Engineer: The target is a histidine phosphatase family protein from Aliiglaciecola, with this sequence: MIKLIFAALILLPINGYCYDLYLIRHFEKLSGGTDPGLTQQGQVRANALADYLLSKNIQHIYSTKYHRTKQTAQPFAQASGLEIQFYSPKQLATFAETIQSLQRNVLIVGHSNTTPSLVSLLGGASKKIDESEYGELFILQISEDKVETNSVMIPSK

The starting design is an 89-residue minibinder: MTMEQRLIRFLRQQGMPDALEEARQDPGNERWLQRQFEMLYNRKMRRRQRVRQRGGQNMQQQLQQVQRDFEEGMRRRTRALLALPQNVQ

Here is the predicted structure of the unmutated complex.
């Protein structure tokens, strides 16, 4: 009988790749009002986002307290069983520090200006999001030594 | 040299000599910037140590890349902090 348990635990590999962050601007919104919700097209895109995210091992959902951002996150929250947690768009540096200390896969739903800001605060390569642009999901792959930025387009159909 | 002195020197070298003073308008922003610098500086030092322990013909190129990654990471964070939006869109 060979007792290998002790030696195997000492040789576990060190992985410098820690977690992924998913950041996206809210989807297409209705015109008018003080806090418009999503259009039907925005809702379709939110459903497609949920389908994309289910395989990504996401443990937390963050949104600002607007109808459009909450509704963008809602299909994934419902499908995953996760609650939507809230952050203040006026305290982005503090929020970025919270995300960095958490070191978990998370979804962050924000706005056309706050999302690029958060990508950069978290060390990713951001780009401007025009008010007419919807669907681009930024993916930050965070490791001990680097942050890699990629994106995918979430379909509207 | 203190970590704050290293940050001030870095910001001056990067053409952002007033960035820390601008961040002080919000104590949370100043503290965040200082912590980001310390994290990235320590990451740079650990990466430099690993590169030197490996050695090899590419050591100087790898050390230069470590320094460039540090500078870019800090520039992105600093510029993003100073350009934070006041309203959502």

Where do they meet?

Analyst: Every structure and binding outcome we discuss is a computational prediction, with no measurement behind it. The binder's third helix lays W32 against target A93, E97 and L121, while its arginines pair with target E97, E144 and D145. Its fourth helix covers target S120 and L121. Its C-terminal loop runs past target L92 toward Y66, P89 and the stretch from H111 to T114.

Engineer: In the binder's fourth helix, A80 rests against target S120. Quick check on A80→L: predicted gain, loss, or wash?

Analyst: A large loss. Leucine reaches target S120 and L121, but binder L84 loses contact with target L92. The extra bulk may disturb how the helix and following loop settle. The starting design remains the running best.

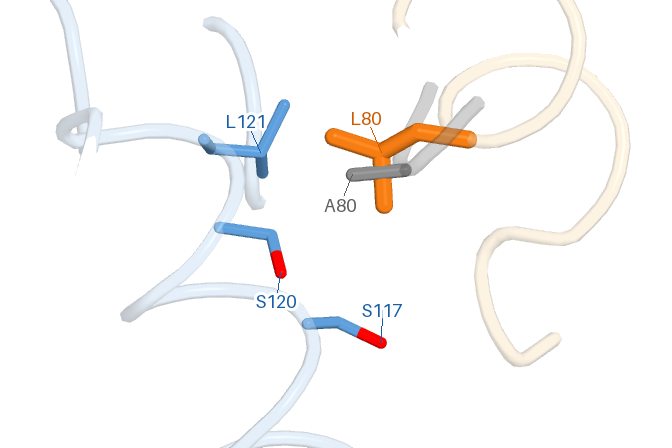
Binder A80→L, with the old side chain gray, the new one orange, and target S117, S120 and L121 blue. Only one of the repeated predictions is pictured each time, with dashes for its possible hydrogen bonds; only those that persist from model to model count as bonds in the text.

Engineer: I wonder whether the smaller A80→V weakens binding when paired with P85→Y. That loop proline lies against target N113 and T114.

Analyst: Yes, predicted binding is far weaker. Valine touches target S120 and L121, tyrosine finds no lasting partner, and binder Q89 loses its backbone hydrogen bond to target H111. Either substitution could be responsible.

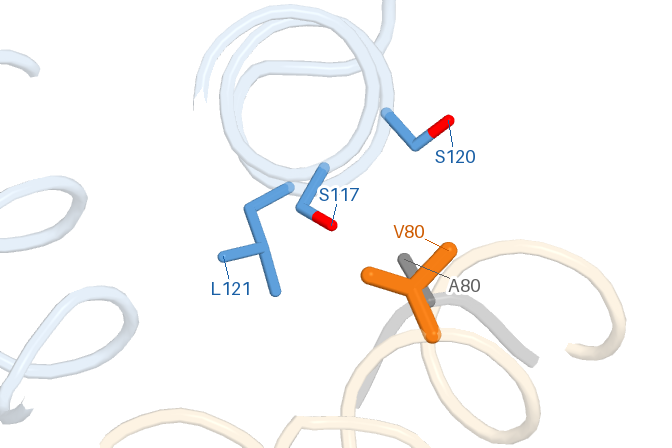
Binder A80→V beside target S117, S120 and L121.

Engineer: Binder R43, in the third helix, hydrogen-bonds to target E144's backbone and touches D145. Is the R43→Q variant a weaker or stronger partner?

Analyst: Apparently neither, in the prediction. Glutamine keeps both contacts, suggesting that they need no positive charge. The substitution is not carried forward.

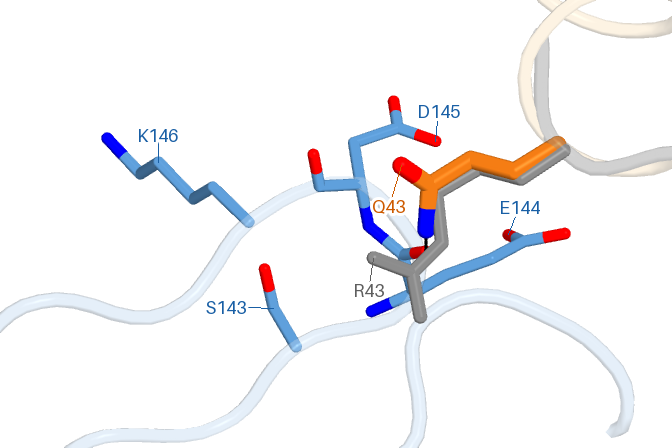
Binder R43→Q beside target S143, E144, D145 and K146.

Engineer: Binder L81, in the fourth helix, touches target L121, and L84, in the loop, touches target L92 and L121. True or false: L81→R with L84→Q would boost affinity.

Analyst: False; predicted affinity falls sharply. The binder can no longer be placed reliably on the target. Polar side chains probably suit this leucine patch poorly, though the two effects cannot be separated.

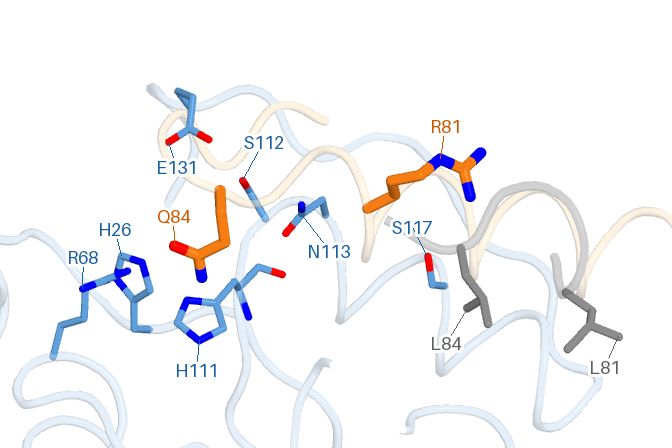
Binder L81→R and L84→Q, overlaid on the earlier design's pose, with target residues including H111, N113 and S117.

Engineer: Binder R76, in the fourth helix, grazes target G123 through A125, while binder P85 meets target N113 and T114. R76→K with P85→L: gain, loss, or wash?

Analyst: A predicted loss. Lysine hydrogen-bonds to the backbone of target G123 and G124, but leucine makes no stable contact. Binder N87 loses its bond to target N113, and binder V88 leaves target Y66 and P89. Proline's rigidity may organize the loop, although neither of its replacements comes alone.

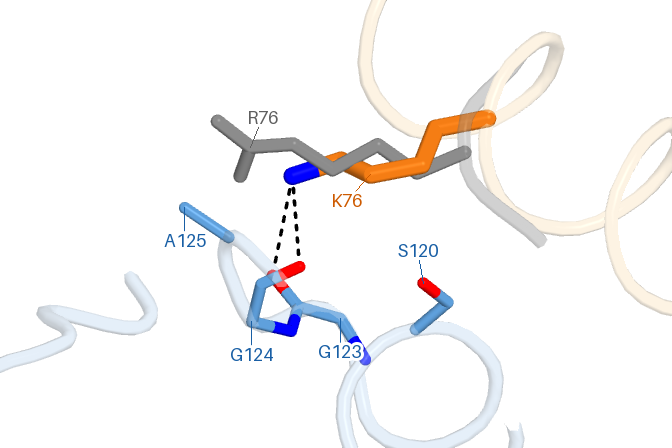
Binder R76→K beside target S120, G123, G124 and A125.

Engineer: Binder T78, in the fourth helix, and Q86, in the loop, have no consistent target contacts. Might T78→I with Q86→E make a weaker binder?

Analyst: Not weaker; predicted to be stronger, in fact. Binder E86 makes a backbone hydrogen bond to target K90, and binder R46 gains packing against target E144. Isoleucine still has no regular partner. The loop may sit better, but neither substitution can take sole credit. Both enter the running best.

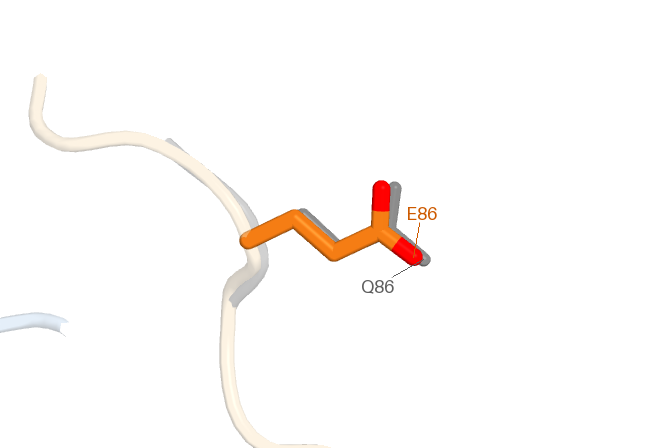
Binder Q86→E, with no target residue near enough to draw.

Engineer: The binder's terminal Q89 hydrogen-bonds to target S112, makes a backbone bond to N113, and lies against N113 and E131. Is Q89→M weaker or stronger?

Analyst: Neither, as modelled. Methionine loses the bond to target S112 and preserves the rest, so that bond seems dispensable. Glutamine stays.

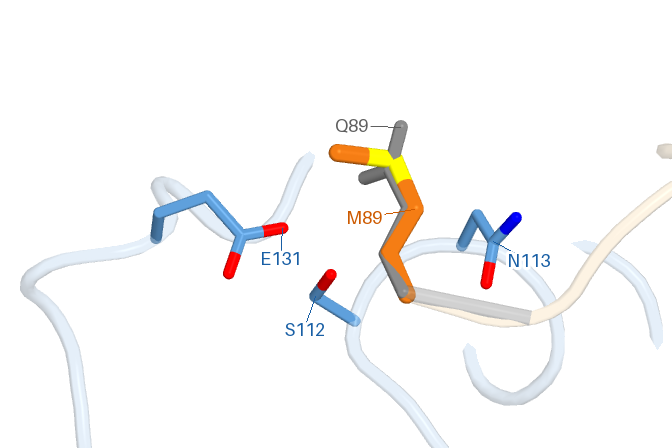
Binder Q89→M beside target S112, N113 and E131.

Engineer: Binder R35, in the third helix, forms a salt bridge with target E97. Binder V88, in the loop, nestles against target Y66, P89 and H111. True or false: R35→Y with V88→I would raise affinity.

Analyst: False; computed affinity drops. Tyrosine lies against target E97 and Q100 without the salt bridge, while isoleucine keeps valine's partners. The lost charge pair is a plausible cause, but extra bulk in the loop could also contribute.

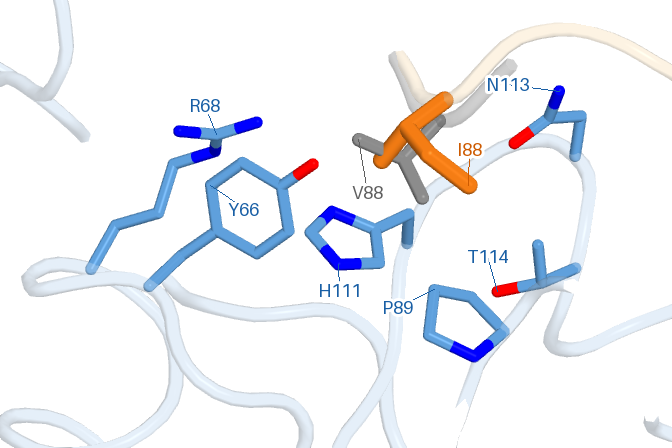
Binder V88→I with target residues including Y66, P89 and H111.

Engineer: Binder W32, in the third helix, covers target A93, E97 and L121. Quick check on W32→F: gain, loss, or wash?

Analyst: A predicted gain. Phenylalanine keeps those partners, while binder R76 now settles against target G124 and A125, and binder R77 against target L121. The smaller ring may let the fourth helix approach more closely. W32→F joins the running best.

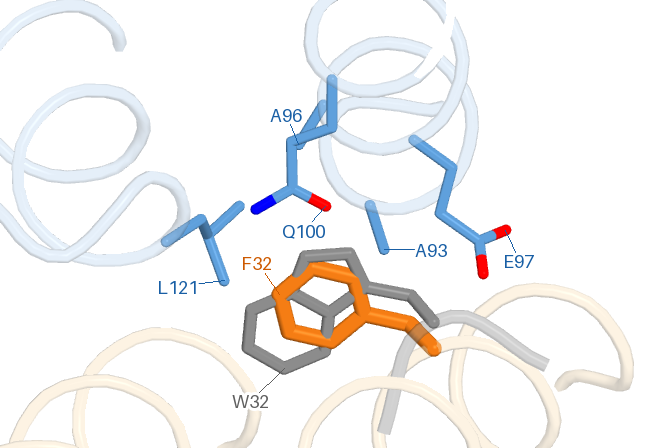
Binder W32→F with target residues including A93, E97 and L121.

Engineer: In the binder's loop, L84 now rests on target L92. Can you tell me whether L84→Y weakens binding?

Analyst: Yes, it is predicted to be weaker. Tyrosine holds no steady contact, although binder A80 picks up target S117. The larger, more polar ring probably cannot fit where leucine does.

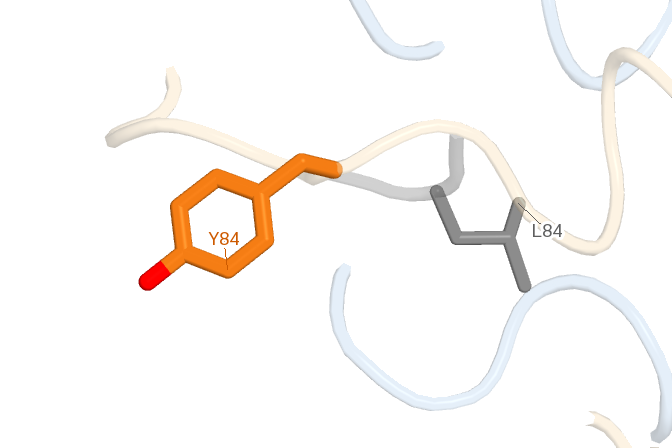
Binder L84→Y, with the old binder overlaid on the new pose and no target residue near enough to draw.

Engineer: Back to binder Q89, which bonds to target S112 and N113. Is the Q89→L variant a weaker or stronger partner?

Analyst: The prediction shows little difference. Leucine loses the bond to target S112, keeps the backbone bond and packing with N113, and touches E131. As with methionine, the side chain's identity seems secondary. The running best stands.

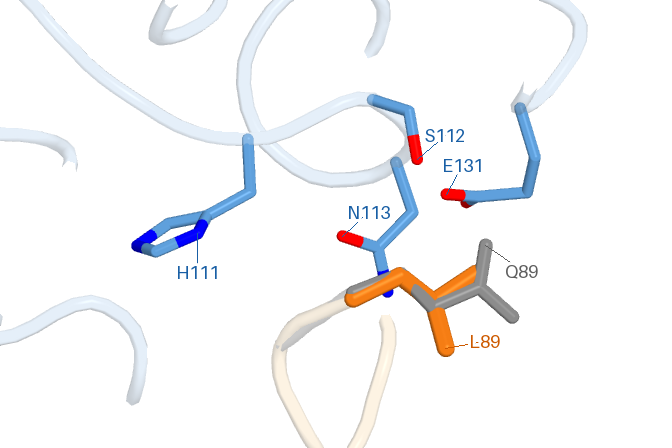
Binder Q89→L beside target H111, S112, N113 and E131.

Engineer: Binder L81 sits against target L121 from the fourth helix. True or false: L81→E would boost affinity.

Analyst: False; expected affinity falls steeply. Glutamate only brushes target A93 and L121. Binder Q89 gains a backbone bond to target H111, but binder R31 loses its salt bridge with target E97. Putting a charge against a hydrophobic surface is the likely cost.

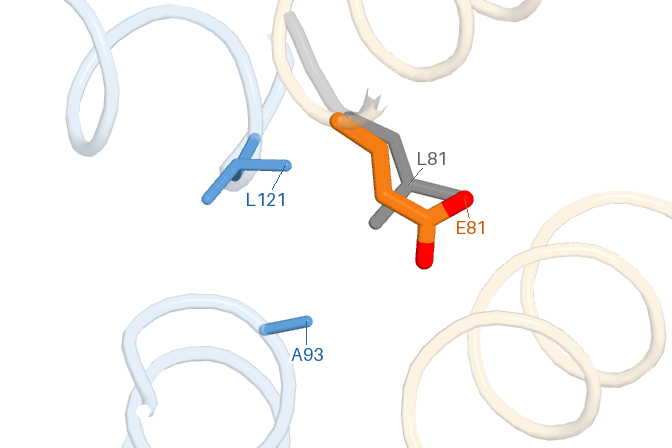
Binder L81→E beside target A93 and L121.

Engineer: Take that third-helix R31, paired with target E97, and binder V88, against target Y66, P89 and H111. R31→E with V88→Y: gain, loss, or wash?

Analyst: A computed loss. Glutamate hardly reaches target E97. Tyrosine keeps valine's partners and adds target K90, T114 and a backbone bond to R68. Binder Q89 leaves target N113 for R25, H26 and E131. Charge repulsion or the rearranged tail may outweigh the added contacts.

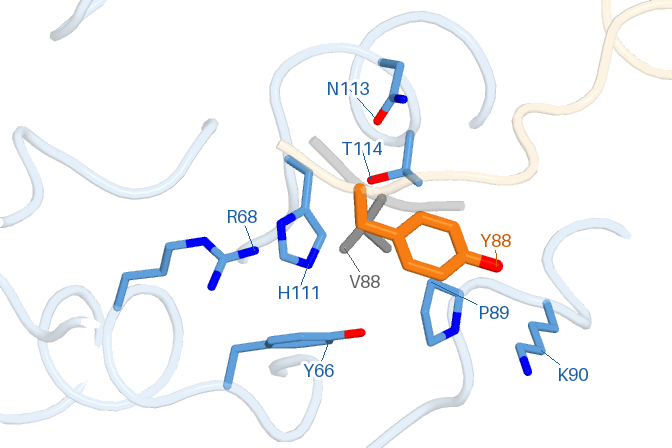
Binder V88→Y with target residues including Y66, R68, P89 and H111.

Engineer: Binder R76 now lies along target S120, G124 and A125, bonding to the backbone of G123 and G124. Binder Q89 bonds to target S112 and N113. I wonder whether R76→M with Q89→R makes a weaker binder.

Analyst: Not weaker, just about equivalent in the prediction. Methionine touches target S120, G123 and G124 without hydrogen bonds. The new arginine keeps target N113 and trades the S112 bond for a salt bridge with E131, and binder R46 gains one with target D145. Gains and losses may cancel. Neither substitution is kept.

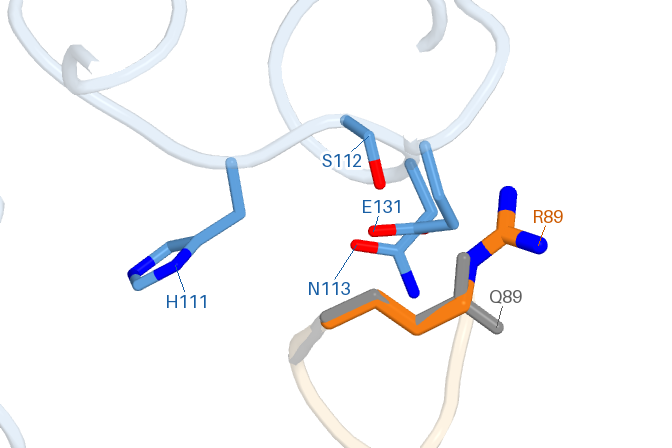
Binder Q89→R beside target H111, S112, N113 and E131.

Engineer: R31→M replaces a third-helix arginine that pairs with target E97. Weaker or stronger?

Analyst: Apparently neither, as computed. Methionine scarcely touches target E97, while binder R35 gains packing there. The bridge from binder position 31 seems dispensable, so its loss alone probably does not explain the R31→E with V88→Y result. Arginine stays.

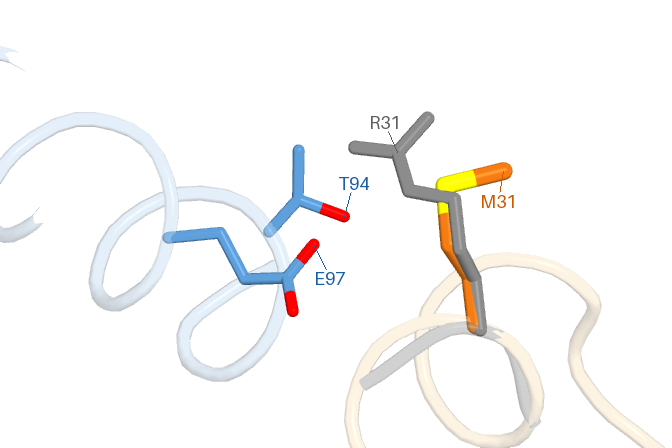
Binder R31→M beside target T94 and E97.

Engineer: Binder E86, in the loop, now only grazes target K90. True or false: E86→R would boost affinity.

Analyst: False; predicted affinity stays level. Arginine also just grazes target K90, and binder F32 picks up target A96. Tolerating a charge reversal argues against an important attraction between the glutamate and that lysine. Glutamate is retained.

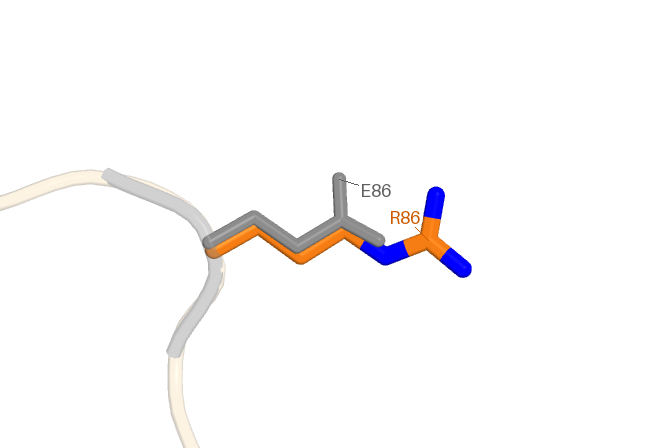
Binder E86→R, with no target residue near enough to draw.

Engineer: Binder F32 covers target A93, E97 and L121, and binder L84 meets target L92. F32→K with L84→D: gain, loss, or wash?

Analyst: A large predicted loss. No trustworthy bound arrangement emerges, so there are no new contacts to describe. Charging two hydrophobic positions probably removes packing that seats the binder, though their individual shares are unknown.

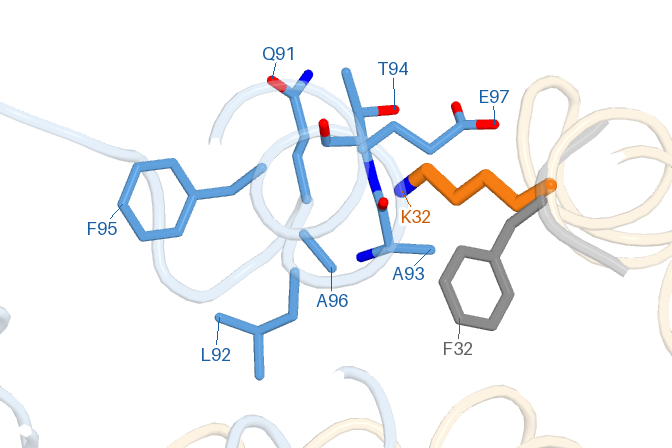
Binder F32→K, overlaid on the earlier design's pose, with target residues including L92, A93 and E97.

Engineer: Binder Q36, in the third helix, hydrogen-bonds to target Q100, and binder Q89 to target S112 and N113. Might Q36→N with Q89→Y weaken binding?

Analyst: No, modelled binding is about the same. The shorter asparagine still reaches target Q100. Tyrosine loses the bond to target S112 but touches N113 and makes backbone bonds to H111 and N113. Those bonds need no particular side chain, which may explain the tolerance. Neither substitution is carried forward.

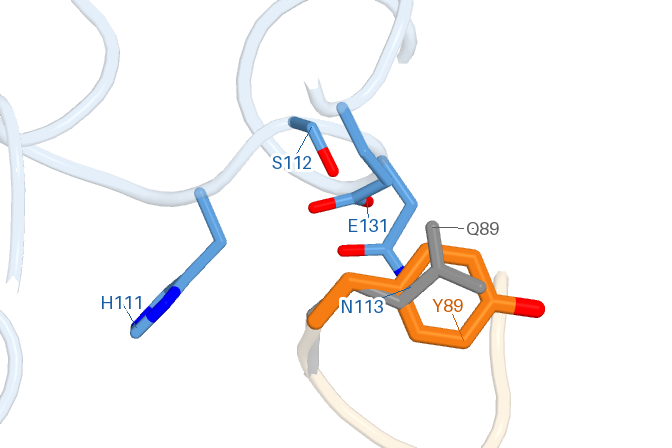
Binder Q89→Y beside target H111, S112, N113 and E131.

Engineer: Which design is best overall?

Analyst: The one carrying W32→F, T78→I and Q86→E. It is predicted to bind far better than the start, with a confidently modelled interface. Its sequence is: MTMEQRLIRFLRQQGMPDALEEARQDPGNERFLQRQFEMLYNRKMRRRQRVRQRGGQNMQQQLQQVQRDFEEGMRRRIRALLALPENVQ

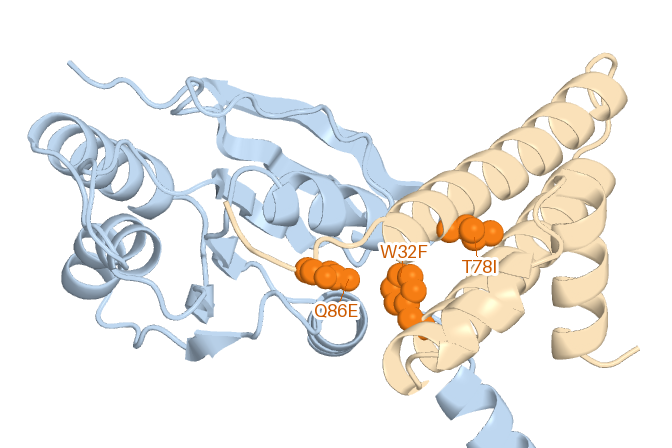
The final complex, with the target pale blue, the binder pale orange, and side chains that differ from the start as orange spheres.

Engineer: What does this target want from a binder?

Analyst: The predictions favor well-fitted hydrophobic side chains over target L92, A93 and L121. On the binder, that means phenylalanine in preference to tryptophan at 32, leucines at 81 and 84, and a small alanine at 80. They also favor keeping binder P85 and V88 in the loop and R35 near target E97, though that evidence comes from paired substitutions. Binder I78 and E86 help as a pair, with no apparent need for a negative charge at 86.

The polar surroundings look more forgiving. Binder positions 31, 36, 43 and 76 each accept an alternative, and 89 takes varied side chains while its backbone holds target N113. Binder R46 and R50 pair with target E144 and D145, but no variant tests them. Above all, the predictions advise against charge on the hydrophobic patch and extra bulk at binder positions 80 and 84.